Engineer: The target is an anti-sigma factor antagonist from Thermomonosporaceae, possibly a single domain of it. Its sequence is: MEFSVEHTVTDDDIVSVTLAGALDVATAPRVRDLLIRLIDEGHHRLVLELSGVDFVDSIGLGVFVGVVHRLRPYDSSLAVAAPSPQARKVFEITQLVRVLPIYDTFDAATEAVRSGKATVGARG

The starting design is a 68-residue minibinder: SRWFNLGDDAEFAEELAEIVEASRGRYEEEVREYEETGDQDVLMYIRIFEGAPRFLRELVEEFERAQQ

The predicted pose of the binder on its target:
Amino acid sequence: MEFSVEHTVTDDDIVSVTLAGALDVATAPRVRDLLIRLIDEGHHRLVLELSGVDFVDSIGLGVFVGVVHRLRPYDSSLAVAAPSPQARKVFEITQLVRVLPIYDTFDAATEAVRSGKATVGARG
Amino acid sequence: SRWFNLGDDAEFAEELAEIVEASRGRYEEEVREYEETGDQDVLMYIRIFEGAPRFLRELVEEFERAQQ
């Protein structure tokens, strides 16, 4: 499967990042670099849409840990949306579900970020 | 580049250490399930992620070194 990463910014300053394909050593640097840039530009409310992601390895998992870490100094939110059954199993086996707010759908994830349920950073 | 600069967040580093311990338990459950069933889908997960607990532990160890 061909890998892709795209992002859009909504009117209420939530950034939706859509991934497709495999998240591994070959592709993780591109996602990491984009997320760092978005966070450094002041976007601290993120939704990672994973419905197109069919494979995540240990290097790919580092992207999720890193983005949570980078967001923690800010009043920030992060939600993972619509992971495939295989990706969800990866998050369960690694126990990253403990630090990643995960939702079954893009709409649920977006609403969680909008309402403050998916907070991952410091609270004033 | 500060991708994994955990030196400024000891609380998160402690959360990651707990996650590493919990992930080992889940990995052992998957191995046990494969030994009981022979399910090739289970074996695939074992092989793909057998390094994940080590990966997370290495991140925590790098963090602890950077604190000096």

What is the site like?

Analyst: It is mostly helical. Target residues S58 to R72 and Q86 to V99, with a loop around F55, present hydrophobic side chains mixed with polar and charged ones. All the structures and binding changes we discuss are computed, not measured.

Engineer: Is the interaction with the target likely to be reinforced by A52L?

Analyst: No, it is likely left as is. The leucine, in the binder's second helix, rests against target T94, but the starting design has no reliable pose for comparison. The start remains our baseline.

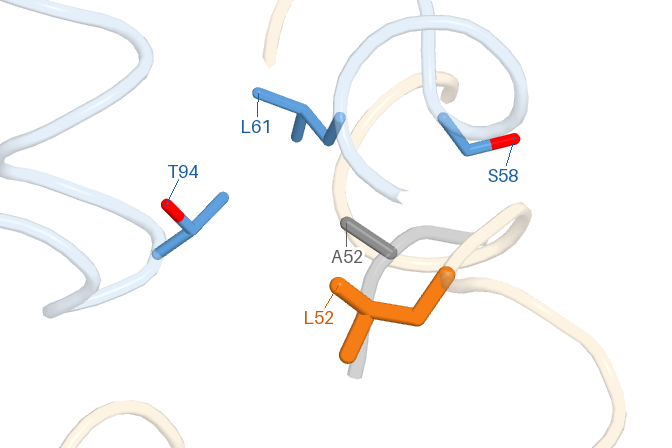
Mutation A52L, with the old side chain gray, the new one orange, and target S58, L61 and T94 blue. Each close-up shows one of several predicted models, with close polar atoms joined by dashes; the text goes by what most predictions agree on, which may be fewer bonds.

Engineer: Is the P53M candidate worth pursuing?

Analyst: Yes, it is predicted to bind far better. The methionine lies against target T94. Proline lacks the backbone NH that a helix needs, so replacing it may also repair the second helix. This becomes the baseline.

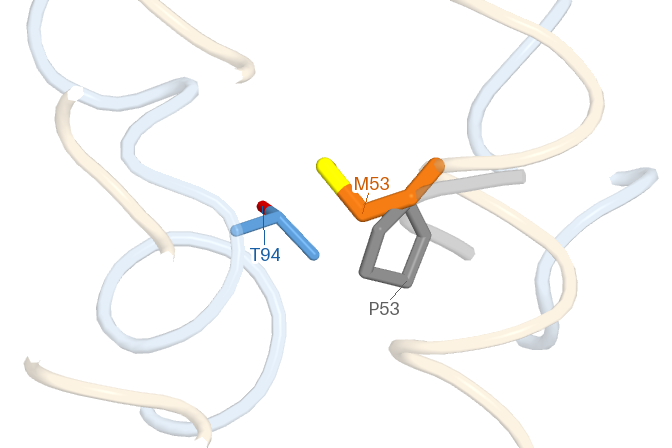
P53M beside target T94.

Engineer: Does E30L weaken or strengthen binding?

Analyst: It strengthens predicted binding, and carries forward. This first-helix position gives up a salt bridge to target K89 but still touches I93, while binder S23 loses contact with target Q95. Leucine probably makes a better neighbor for the nonpolar I93 than glutamate does.

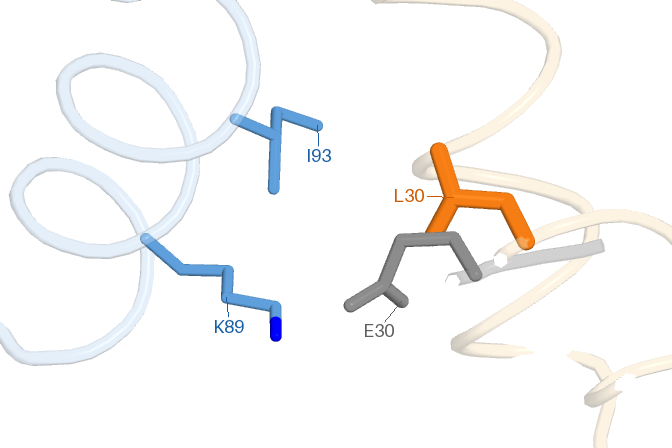
E30L with target K89 and I93.

Engineer: Is L16W likely to reinforce the interaction?

Analyst: No, it likely undermines it severely, so leucine stays. Leucine in the first helix only grazes target V65, whereas tryptophan presses on V65 and L96. However, binder F4 loses target V65, and binder D9 trades its salt bridge with target R72 for a hydrogen bond to H69. The bulky ring seems to displace its neighbors.

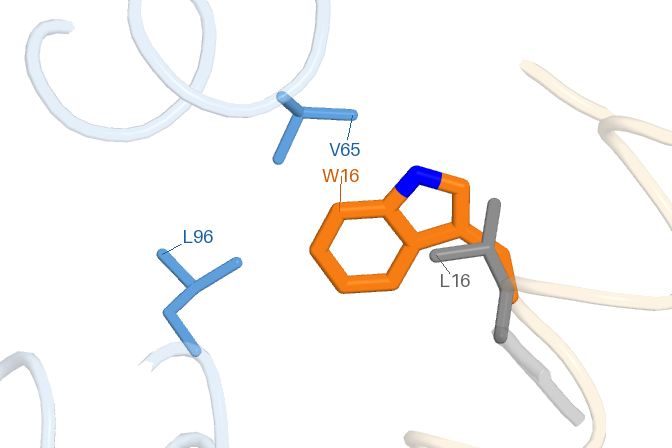
L16W with target V65 and L96.

Engineer: Is S23N worth pursuing?

Analyst: Not for binding, which is predicted to be about unchanged. The first-helix serine skims target I93, T94 and Q95. Asparagine hydrogen-bonds to the T94 backbone and leans on Q95, perhaps gaining only enough to pay for shedding water. The baseline stands.

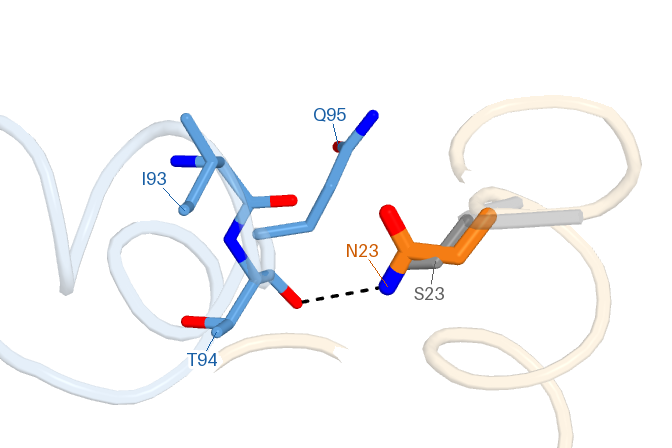
S23N with target I93, T94 and Q95.

Engineer: On the present baseline, does A52L weaken or strengthen binding?

Analyst: It strengthens it in the prediction, and is kept. Alanine hardly reaches target S58, L61 and T94, while leucine settles against L61, T94 and L96. Elsewhere, binder W3 loses target V67 and R70, and the backbone hydrogen bond to target H69 passes from binder N5 to L6. Filling this hydrophobic patch may pay only once the binder is well seated.

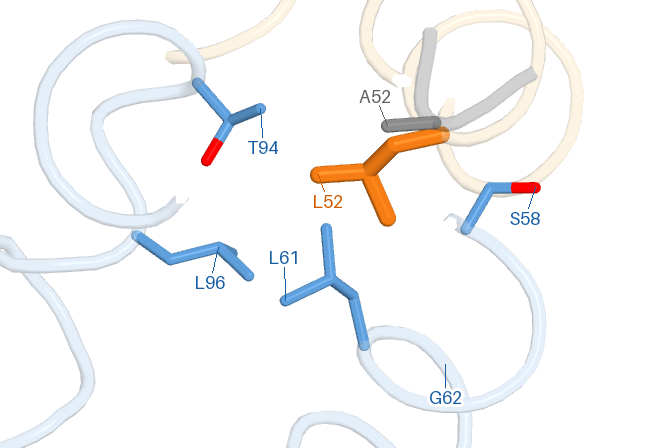
A52L among target S58, L61, G62, T94 and L96.

Engineer: Is the interaction likely to be reinforced by I48R?

Analyst: No, it is likely much weaker, and the mutation is dropped. The second-helix isoleucine contacts target F55, D57 and V90, and arginine retains only F55. Binder E18 also loses its salt bridge to target R98. A long, charged side chain appears ill suited here, despite the nearby aspartate.

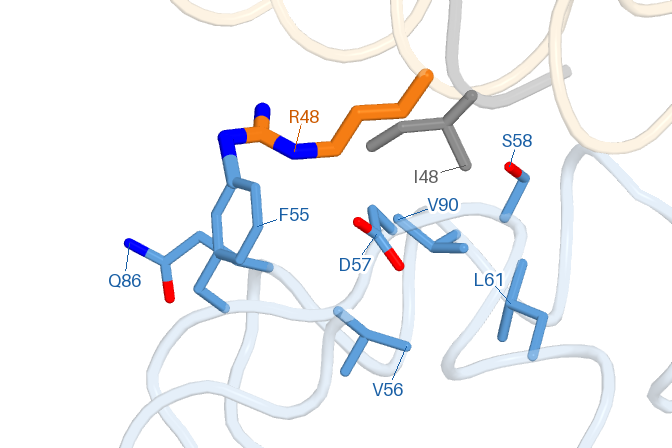
I48R with target residues including F55, D57 and V90.

Engineer: Does I19T merit pursuing?

Analyst: Not for binding, which is expected to stay about level. This first-helix position swaps target R98 for Q95, while binder A22 picks up both and binder E15 forms a salt bridge to target R72. The changes may cancel out, and isoleucine stays.

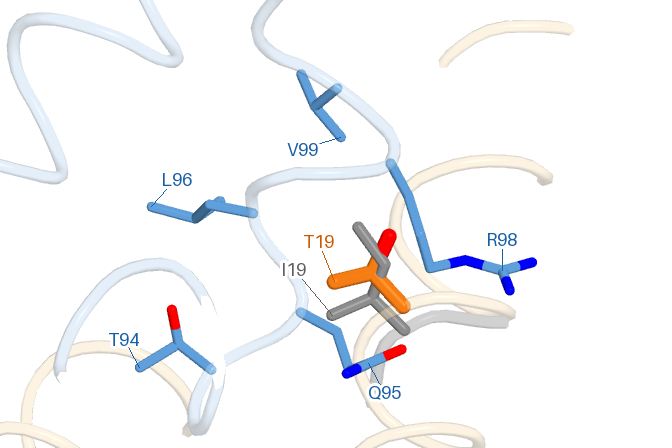
I19T with target residues including Q95 and R98.

Engineer: Does W3D weaken or strengthen binding?

Analyst: It weakens modelled binding, so it is set aside. From the binder's opening loop, tryptophan covers target R32, I36, V63 and G66. Aspartate finds no lasting contact, and binder F4 loses target H69. That surface probably needs a broad nonpolar partner.

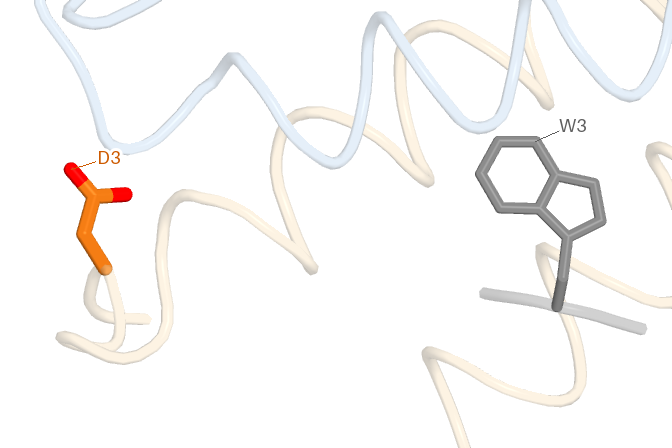
W3D, with the old binder laid onto the new pose and no target residue near enough to draw.

Engineer: Is N5S likely to reinforce the interaction?

Analyst: No, it likely undermines it greatly, and we keep asparagine. That loop residue only brushes target H69. With serine, the backbone hydrogen bond to H69 moves from binder L6 to position 5, which may signal a less favorable loop arrangement.

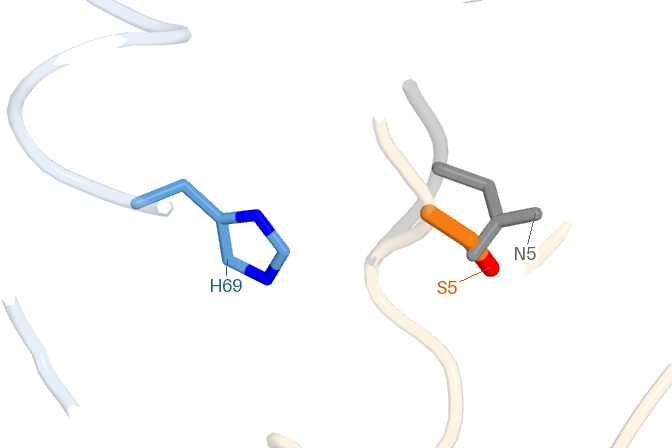
N5S beside target H69.

Engineer: Is the N5V candidate worth pursuing?

Analyst: No, it is predicted to bind far worse, so the baseline holds. Valine's backbone likewise takes over the bond to target H69 from binder L6, and binder F12 loses target V99. A similar result from polar and nonpolar replacements suggests that loop geometry matters.

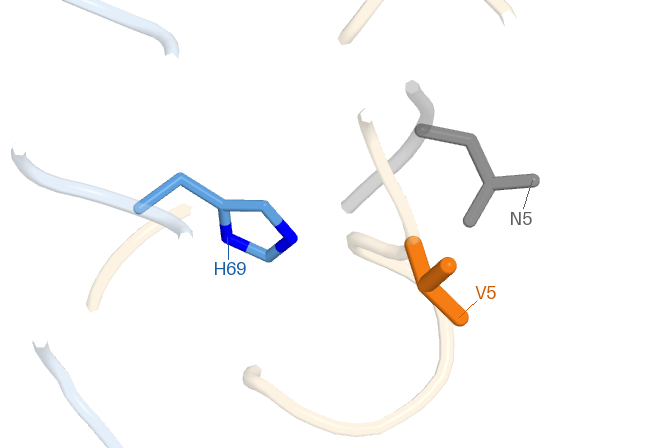
N5V beside target H69.

Engineer: Does W3G strengthen binding or weaken it?

Analyst: It weakens computed binding and is not kept. Glycine has no side chain to replace the tryptophan's contacts. Binder F4 also comes off target V65 and G66, and binder L6 loses its hydrogen bond, so the ring may steady the whole loop.

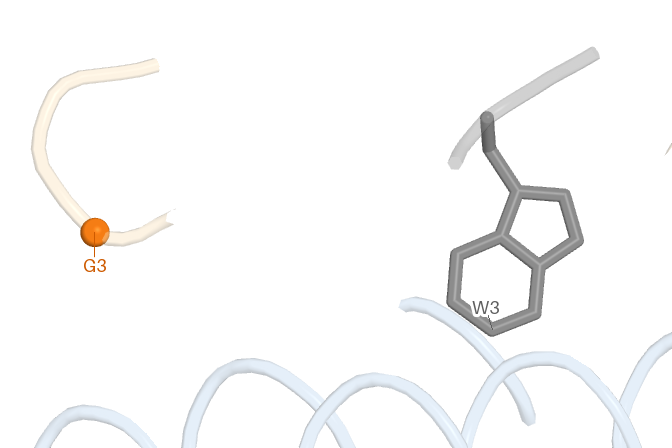
W3G, with the old binder superimposed on the new pose.

Engineer: Would I48F be likely to reinforce the interaction?

Analyst: No, a large loss is likely, so isoleucine remains. Phenylalanine keeps target F55, D57 and V90 and adds V56. Yet binder M44 loses target F55, and binder L6 and F12 lose their holds on target H69 and V99. Making room for the ring may shift the binder.

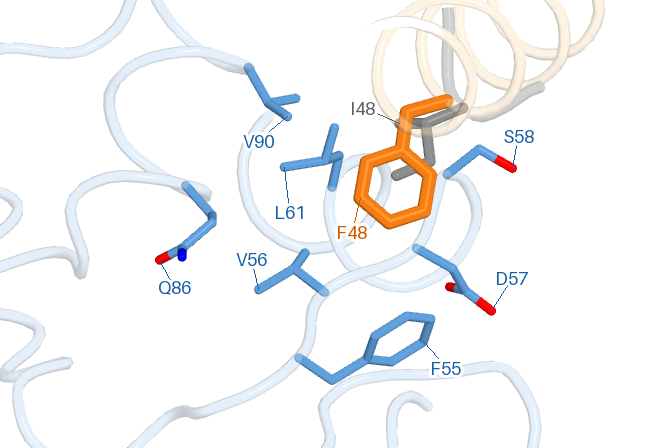
I48F with target residues including F55, V56, D57 and V90.

Engineer: Is N5T worth taking further?

Analyst: Not for binding, where the prediction is about the same, so the baseline stays. Like asparagine, threonine scarcely meets target H69 and leaves the bond from binder L6 intact. That fits the loop explanation, though the contacts don't show why threonine differs from serine and valine.

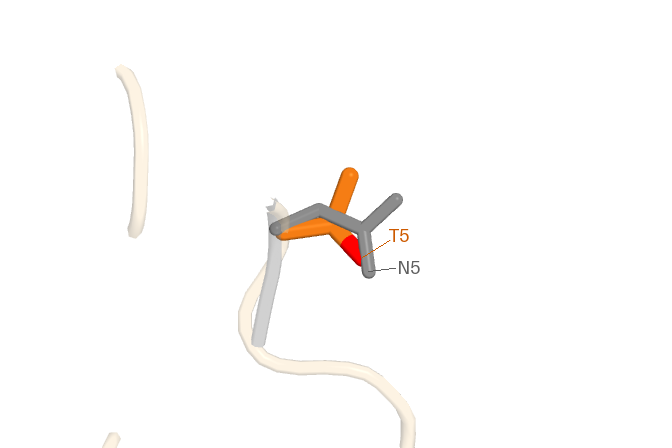
N5T, with no target residue near enough to draw.

Engineer: Does I48L weaken or strengthen binding?

Analyst: It sharply weakens predicted binding and is dropped. Leucine still touches target D57 and V90, but both it and binder M44 lose target F55. Since arginine, phenylalanine and even an isomer all fare badly, isoleucine's particular shape seems to be what fits.

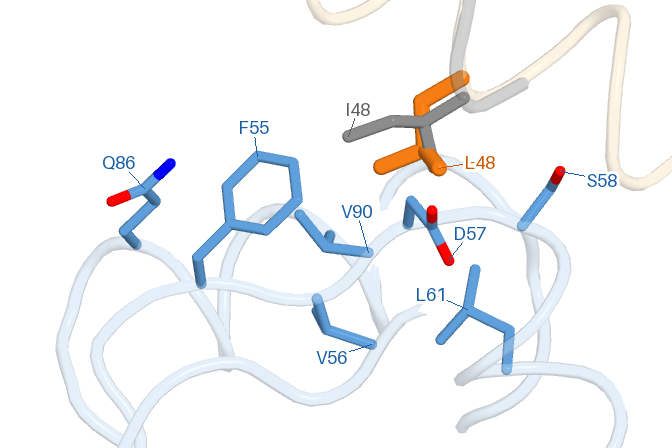
I48L with target residues including F55, D57 and V90.

Engineer: Is the interaction likely to be reinforced by W3S?

Analyst: No, it is likely undermined, and tryptophan stays. Serine makes no stable contact, and binder F4 loses target V65, G66 and H69. As with aspartate and glycine, the missing ring is the probable cause.

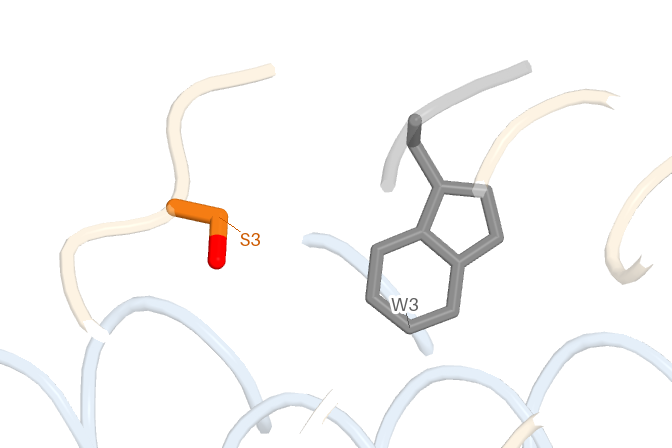
W3S, with the old binder overlaid on the new pose.

Engineer: Is the R26N candidate worth pursuing?

Analyst: Yes, it is expected to bind better, and becomes the baseline. The first-helix arginine rests on target Q95, whereas asparagine sits against I93 and hydrogen-bonds to its backbone. Binder S23 gains target T94 and Q95, and binder I19 gains target V99, although binder E18 loses its salt bridge to target R98. The shorter side chain may let the helix sit closer.

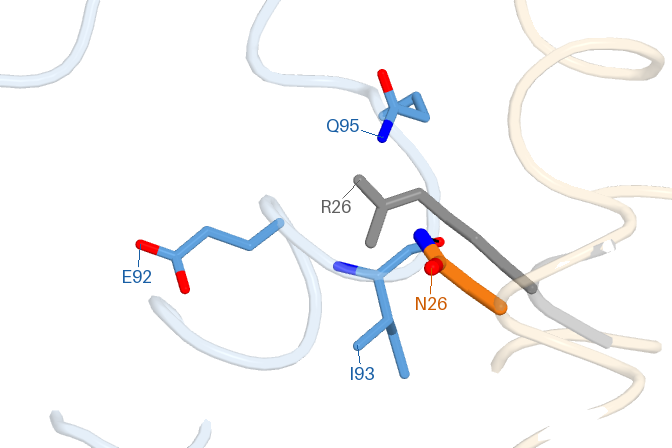
R26N with target E92, I93 and Q95.

Engineer: Does F55L in the binder weaken or strengthen binding?

Analyst: It weakens predicted binding, so phenylalanine stays. The second-helix ring lies on target G62, which leucine hardly reaches. Glycine leaves a shallow spot on a helix, and a flat ring probably covers it better.

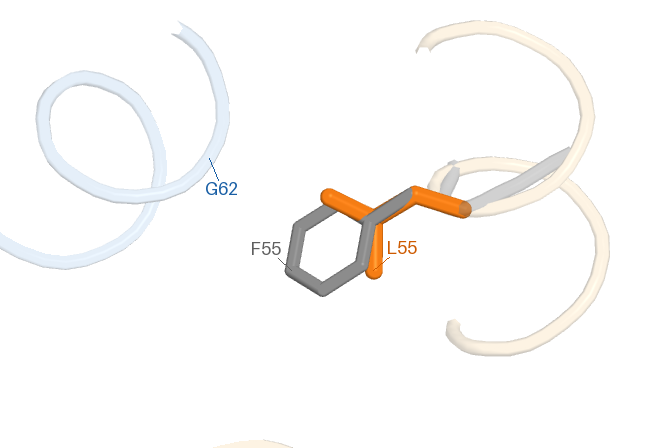
Binder mutation F55L beside target G62.

Engineer: Which candidate comes out best overall?

Analyst: The one carrying R26N/E30L/A52L/P53M, which has a confidently modelled interface and is predicted to bind far better than the start. Its sequence is: SRWFNLGDDAEFAEELAEIVEASRGNYEELVREYEETGDQDVLMYIRIFEGLMRFLRELVEEFERAQQ

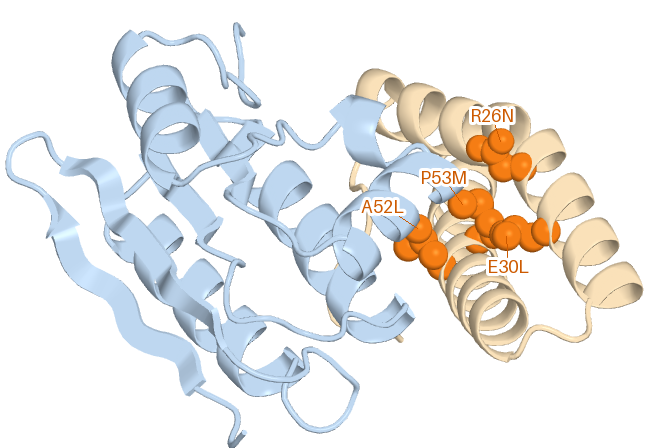
The final complex, with the target pale blue, the binder pale orange, and side chains that differ from the start as orange spheres.

Engineer: So what does this target want from a binder?

Analyst: The predictions favor a closely fitted hydrophobic face on the binder's second helix: isoleucine at 48 against target F55 and V90, leucine at 52 against target L61, T94 and L96, methionine at 53 against target T94, and phenylalanine at 55 over target G62.

In the binder's loop, they favor tryptophan at 3, with asparagine or threonine at 5, apparently to preserve the backbone bond from binder L6 to target H69. In the first helix, binder F12 spreads across target V65, V68, H69, R72 and V99, and binder E11 joins the loop's D9 in pairing with target R72, though no mutation tests these three. Asparagine is favored at binder position 26, where it reaches the target backbone. So is leucine at 30, although it shows no steady target contact in the final complex.

The predictions argue against proline at binder position 53, tryptophan at 16, small residues at 3, serine or valine at 5, and even leucine at 48 or 55. They give little reason to add a contact if doing so disturbs those already in place.